The target is a protein from Brevibacillus that contains a copper amine oxidase-like N-terminal domain, and the sequence used here may be only one domain of it. Its site combines an acidic helical stretch with neighbouring strands and loops that carry both polar and nonpolar side chains.

Target sequence: MSVTVDNKKLVQQVFAENDVTYVTLRELADILGVTIQWDDSTQTATLIQDNYNTLKIPVGGDRFVLNGQPIPVPAKAKLYNNTILVVPLRDVAEMLECHVFFAQNRGKKSIIVVPPAFEPQQP

The binder is a nanobody of 115 residues, with this starting sequence: QLQLVESGGGLVQAGGSMRLSCAASRNVDLYVVGWHRQAPGKQRELVAKIISRFTIYADSVKGRFTISRDNTKNTVYLQMNSLKVEDTAVYYCAARRLGGPRYYWGQGTQVTVSS

Backbone model:
Amino acid sequence: MSVTVDNKKLVQQVFAENDVTYVTLRELADILGVTIQWDDSTQTATLIQDNYNTLKIPVGGDRFVLNGQPIPVPAKAKLYNNTILVVPLRDVAEMLECHVFFAQNRGKKSIIVVPPAFEPQQP
Amino acid sequence: QLQLVESGGGLVQAGGSMRLSCAASRNVDLYVVGWHRQAPGKQRELVAKIISRFTIYADSVKGRFTISRDNTKNTVYLQMNSLKVEDTAVYYCAARRLGGPRYYWGQGTQVTVSS
């Protein structure tokens, strides 16, 4: 299994568990060009997508907070090897308005994430 | 190219209810769809949107408004309950394809809430 975001293949942690694909949050955020902040006291990552979306991702929480609104999630963010924050790819990418779809090439399954290209300041 | 046409606006007394409809010229299940509003002299603001399977509301309308989508009719709805005078505005339907940059807008429908 592979994951491609904005035509770049993810090379850090990529794995599936219970039909959920997990990726390293740092690598996803870097490719998407979103700012990532960490709050150690709440064990929560915050993704800031310019002025369009803010997504809070608490480790082990049963909900994420998108633009201030709590949203239940069936798969939790977690620490891989107690140090690396991994997140459910589809939920996080879609909350950031990416298009997520699946492809198969020579029998190998892959996930493709197409990020939005927001136009400047036109509601 | 996507066309959006709003309907259902009008005059309603405070405390009343109203449902807005937004007919899309094609299926919008791969779009971020939503409602924005603009009161006289104010900037256009988000009211509600659907991102994939997630719904987002402005704080001022939480618990009173419900956005929904019927993909078999290519239609987006905004159910507005417990209306207040400050909800008076032109309401615009908006959509943008997931992974895309362009917003498509309807022409708007007037909602007037009288005290």

Residues are numbered sequentially along each chain, not by an antibody scheme. Every structure and outcome described here is computed, and none comes from an experiment.

At the start, the binder's CDR2 loop lies against target residues Leu66, Gln69, Ile71, Asp91, Glu94 and Met95, while CDR3 reaches His99, Ala117 and Phe118. All three CDRs meet the target's Glu97. Each variant carries one edit to the binder and is compared with its parent, the best design up to that point.

The first variant changes arginine 96 to threonine in CDR3, and of the two designs the parent is predicted to be by far the better binder. Arg96 forms a salt bridge with target Glu97 and rests against Phe118. Threonine is short and uncharged, so it probably cannot do either job, but the variant yields no reliable model of the complex in which to check this.

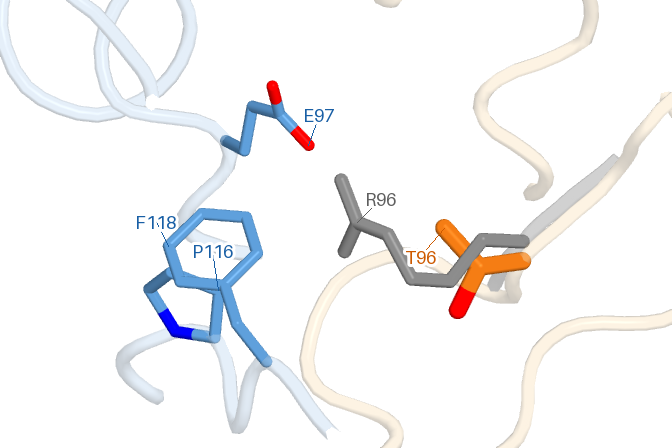
Arginine 96 to threonine, with the old side chain in gray, the new one in orange and target Glu97, Pro116 and Phe118 in blue. Each close-up shows one of several predicted models, with close polar atoms joined by dashes; only those that persist from model to model count as bonds in the text.

Under the edit of arginine 96 to asparagine, predicted binding is impaired. Asn96 keeps no lasting contact with the target, giving up both Glu97 and Phe118. Its amide can donate hydrogen bonds, but polarity seems of little use here without arginine's reach and charge.

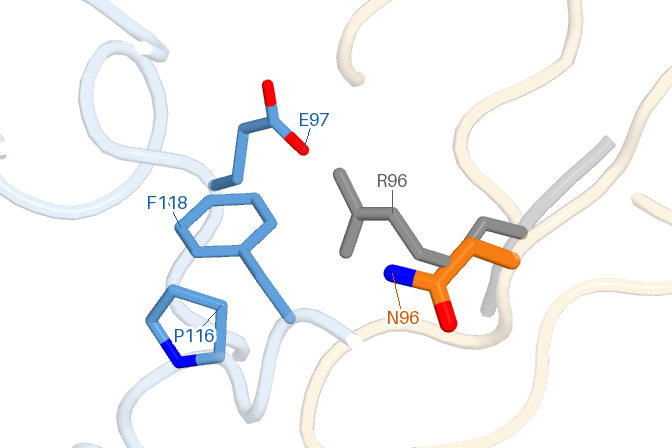
Arginine 96 to asparagine, shown with target Glu97, Pro116 and Phe118.

With tyrosine 57 to threonine in CDR2, the nanobody is expected to bind much as before, and the parent is retained. Both residues hydrogen-bond to target Gln69 through their backbone. A main-chain bond needs no particular side chain, which may be why the aromatic ring can go at no evident cost.

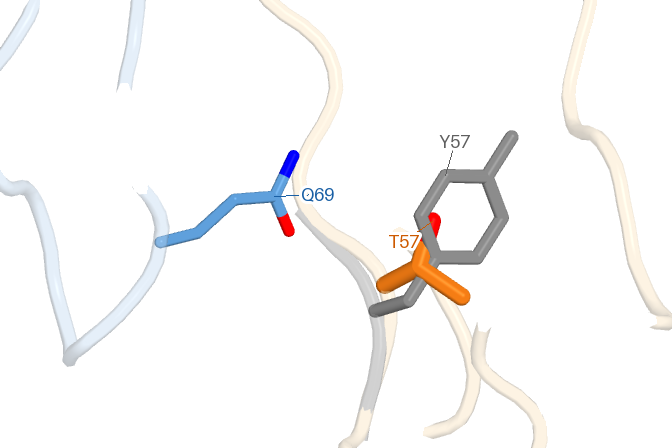
Tyrosine 57 to threonine, beside target Gln69.

In the arginine 96 to lysine variant, the modelled interaction with the target is disfavoured. Lysine keeps the positive charge, yet it only grazes target Tyr52 and engages neither Glu97 nor Phe118. Elsewhere, binder Gly100 gains a backbone hydrogen bond with target Ala117, while binder Pro101 leaves that residue and Thr55 loses its bond to target Gln69. Charge alone appears insufficient, perhaps because the salt bridge depends on arginine's longer side chain and flat guanidinium group.

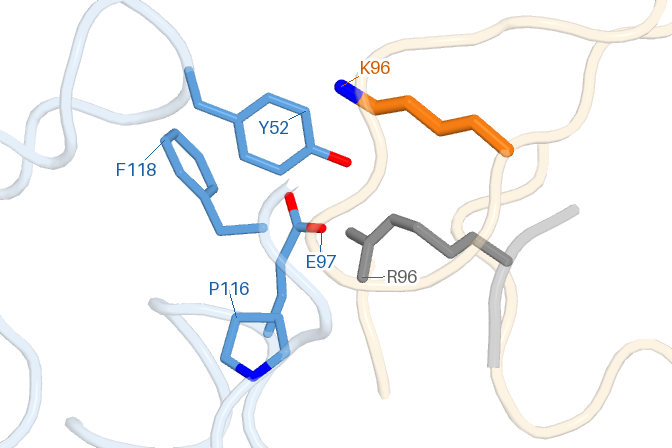
Arginine 96 to lysine, with target Tyr52, Glu97, Pro116 and Phe118.

With leucine 98 to arginine in CDR3, the predicted affinity for the target rises, and this variant becomes the parent. Leucine lies against target Glu97 and His99. Arginine keeps those contacts, extends to Pro116 and hydrogen-bonds to the target backbone at Glu97 and Cys98. Its aliphatic stem can pack much as leucine does, while its tip offers donors to backbone carbonyls, a plausible source of the gain.

The pose also shifts, so the benefit may not be wholly local. Binder Arg96 and Gly99 now engage target Tyr52, and binder Ser52 moves its hydrogen bond to the backbone of target Glu94. Binder Lys49 loses its salt bridge to target Glu97, and Ile51 its packing there.

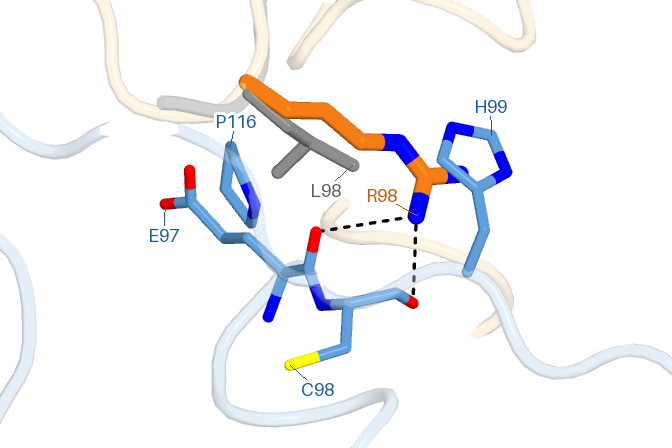
Leucine 98 to arginine, with the old binder laid onto the new pose beside target Glu97, Cys98, His99 and Pro116.

Judged against this parent, isoleucine 56 to leucine in CDR2 confers improved binding in the prediction, and the edit is carried forward. Isoleucine sits against target Leu66 and Gln69, and leucine touches Asn67 as well. Moving the branch one carbon farther from the backbone may let the same nonpolar volume fit this surface more closely. The gain comes even though binder Arg98 slips off target Pro116 and binder Gly99 loses a backbone hydrogen bond with target Glu119.

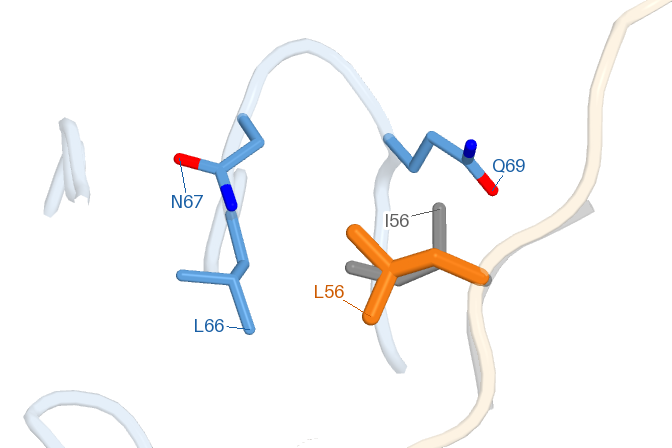
Isoleucine 56 to leucine, next to target Leu66, Asn67 and Gln69.

Between the parent and a variant that changes arginine 98 to glutamate, the better predicted binder is the parent. Glutamate packs against target Glu97 and His99 and hydrogen-bonds to the histidine, but arginine's bonds to the target backbone are gone. Binder Ser52 also loses its bond to target Glu94, and new contacts from binder Leu30 and Thr55 do not compensate. A carboxylate cannot donate to carbonyls, and its charge is probably unwelcome beside Glu97.

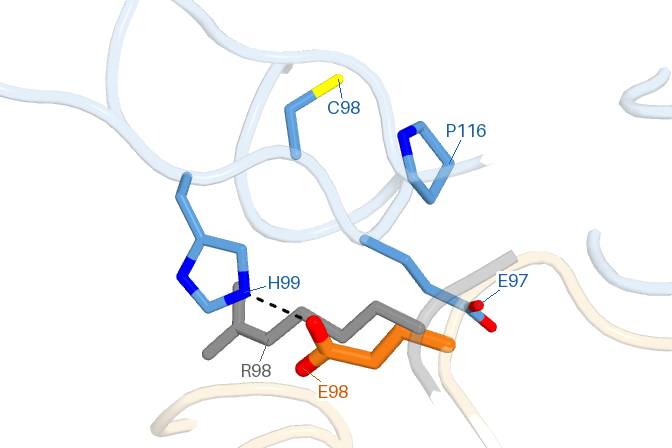
Arginine 98 to glutamate, with target Glu97, Cys98, His99 and Pro116.

Under arginine 96 to histidine, computed binding is severely impaired. In the current parent, Arg96 pairs with target Glu97 and leans on Tyr52, whereas the variant cannot be placed on the target with any certainty. Histidine is shorter and mostly neutral, so loss of the salt bridge is a likely cause.

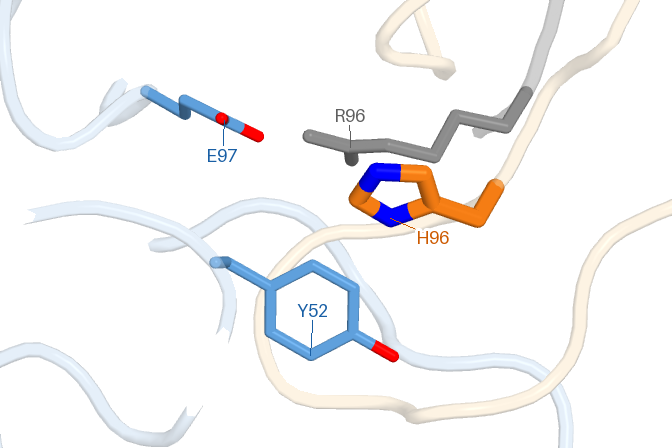
Arginine 96 to histidine, shown with target Tyr52 and Glu97.

With serine 52 to threonine in CDR2, the nanobody is predicted to bind less avidly. Threonine preserves serine's packing against target Glu94 and the hydrogen bond to its backbone, and it adds contact with Glu97. These contacts do not account for the decline, though the extra methyl group may be awkward so near the target's helix.

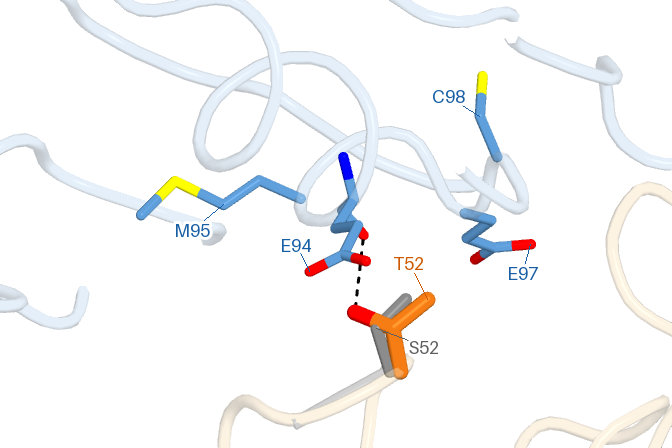
Serine 52 to threonine, beside target Glu94, Met95, Glu97 and Cys98.

In the arginine 53 to lysine variant, the modelled interaction is strongly disfavoured. Arg53, in CDR2, bridges both Asp91 and Glu94 on the target's helix, despite the like charge of target Arg90 nearby. Lysine remains near Arg90 but pairs only with Asp91. In addition, binder Ser52 switches from the backbone to the side chain of Glu94, and binder Arg98 loses its bond to the backbone of target Glu97. The broad guanidinium group seems able to span neighbouring carboxylates in a way that lysine's compact amine does not.

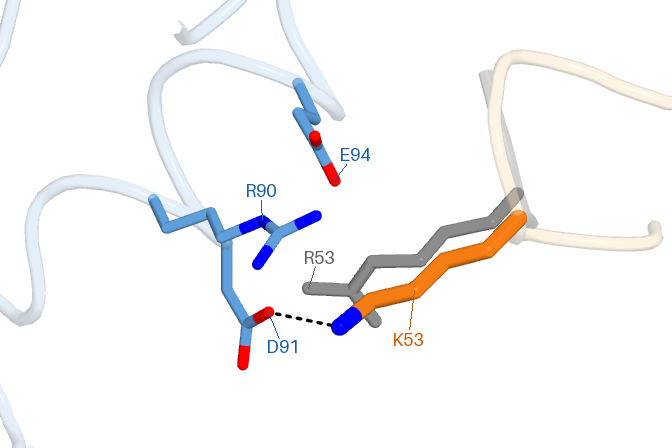
Arginine 53 to lysine, with target Arg90, Asp91 and Glu94.

With glycine 99 to isoleucine in CDR3, predicted affinity falls steeply. The backbone of Gly99 hydrogen-bonds to target Tyr52 and Glu97, and no dependable bound arrangement emerges with isoleucine in its place. Glycine permits close approach and unusual backbone angles, either of which a bulky, branched side chain could prevent.

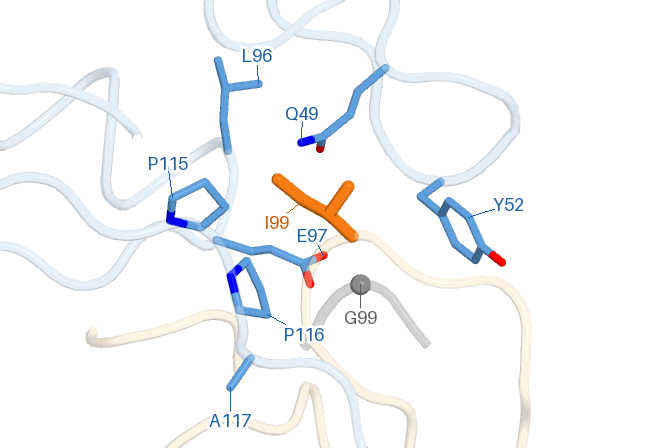
Glycine 99 to isoleucine, among target residues including Tyr52, Leu96, Glu97 and Pro116.

Relative to the parent, glycine 100 to alanine confers no appreciable change in computed binding and is not adopted. Glycine only brushes target Tyr52, and alanine brushes both Tyr52 and Glu119. Binder Leu30 gains contact with target His99, while Arg98 loses its bond to the backbone of target Glu97. This position appears peripheral enough to accept a methyl group without profiting from it.

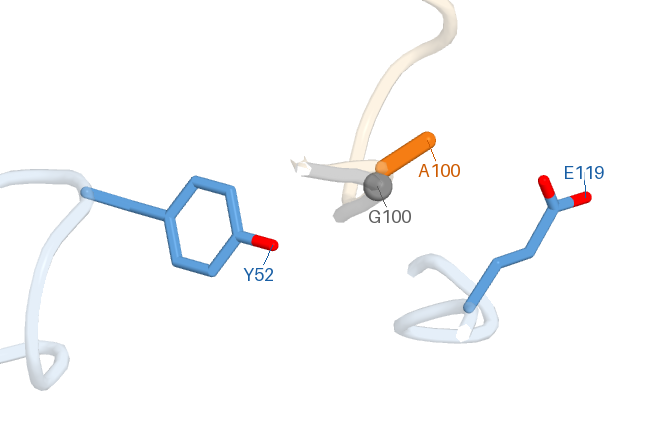
Glycine 100 to alanine, near target Tyr52 and Glu119.

Of the parent and the arginine 53 to proline variant, the parent is expected to be much the better binder. Proline has no charge with which to replace the salt bridges to target Asp91 and Glu94, and its ring may also distort CDR2. The variant's placement is too uncertain to separate these effects.

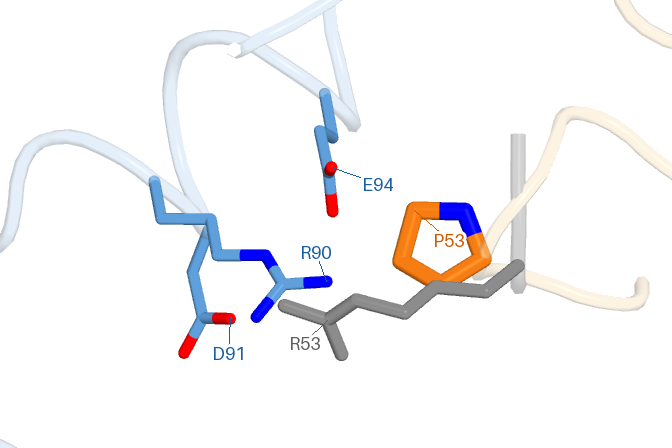
Arginine 53 to proline, with the variant laid onto the parent's pose beside target Arg90, Asp91 and Glu94.

Predicted binding under arginine 96 to tyrosine is greatly impaired. The new ring still lies against target Tyr52, but a neutral hydrogen bond replaces the salt bridge to Glu97. Binder Ser52 and Arg98 also lose their bonds to the target backbone, although Leu30 gains contact with target His99. As with the other replacements at position 96, the likely shortfall is that the side chain does not combine arginine's charge, length and shape.

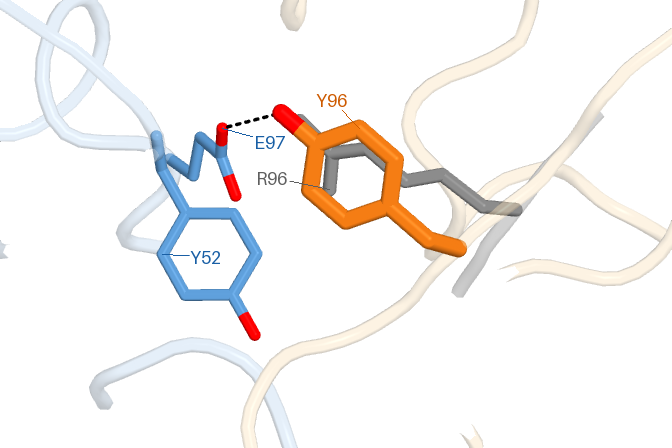
Arginine 96 to tyrosine, beside target Tyr52 and Glu97.

With threonine 55 to proline in CDR2, computed affinity rises, and the variant becomes the parent. Neither residue holds a steady contact with the target, so direct interactions offer no explanation. The differences appear in CDR3, where Arg98 returns to target Pro116 and Gly99 regains its backbone hydrogen bond with target Glu119. Proline may stiffen CDR2 in a shape that seats the whole binder better, though this is an inference.

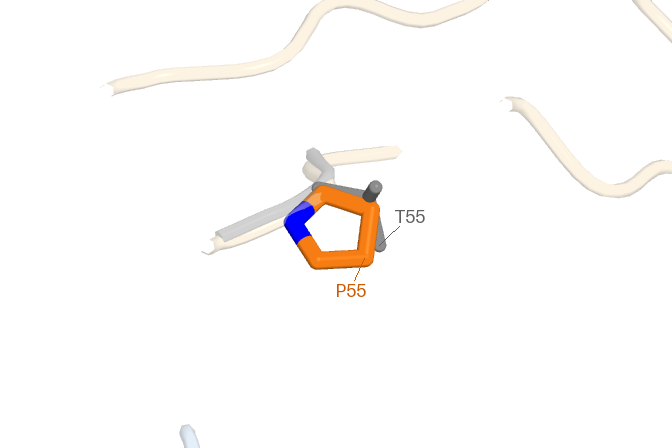
Threonine 55 to proline, with no target residue close enough to be drawn.

Judged against that parent, leucine 30 to tyrosine in CDR1 leaves predicted binding about the same, and leucine stays. Leu30 skims target His99, whereas tyrosine packs against it. The fuller contact may be too exposed to solvent to contribute much.

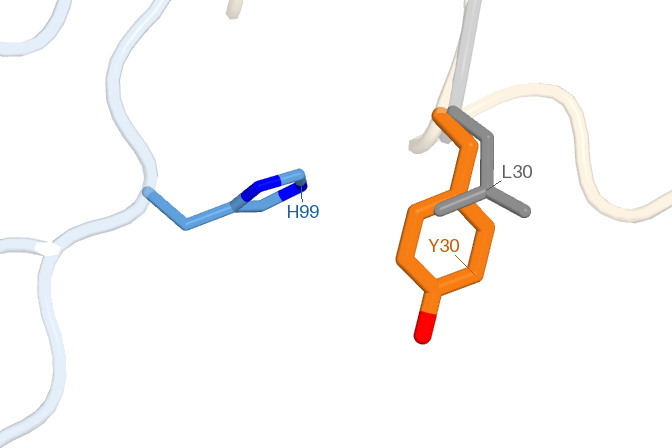
Leucine 30 to tyrosine, next to target His99.

The best design overall combines leucine 98 to arginine, isoleucine 56 to leucine and threonine 55 to proline. It is predicted to bind far better than the starting nanobody, and its interface is modelled with confidence.

Final sequence: QLQLVESGGGLVQAGGSMRLSCAASRNVDLYVVGWHRQAPGKQRELVAKIISRFPLYADSVKGRFTISRDNTKNTVYLQMNSLKVEDTAVYYCAARRRGGPRYYWGQGTQVTVSS

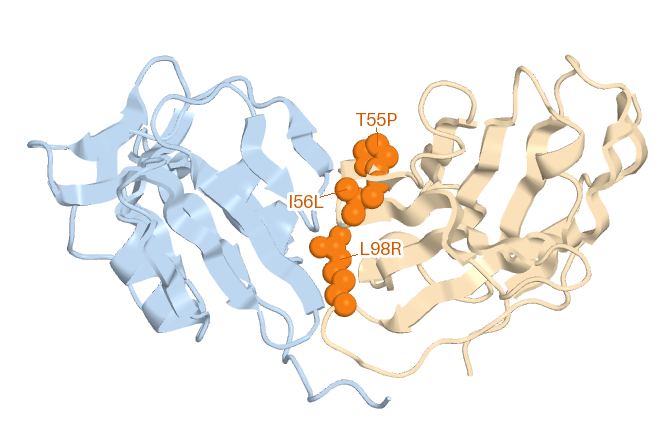
The whole final complex, with the target in pale blue, the binder in pale orange and the side chains that differ from the start as orange spheres.

The predictions favour a binder that meets this acidic site with arginine at positions 53, 96 and 98. Arg53 spans target Asp91 and Glu94, Arg96 pairs with target Glu97 while resting on Tyr52, and Arg98 donates hydrogen bonds to the target backbone at Glu97 and Cys98. Small residues suit the points of close approach, namely serine at binder position 52 and glycine at 99. In CDR2, leucine is preferred to isoleucine at 56, against target Leu66 and Gln69, and proline is preferred at 55, apparently for an indirect reason. Binder Phe54 covers target Ile71 and Met95, though no variant tests its contribution.

The edits tried at binder positions 30, 57 and 100 make little predicted difference. What the predictions disfavour is replacing Arg53 or Arg96, even with lysine, placing a negative charge at 98, or putting a branched side chain at 52 or 99.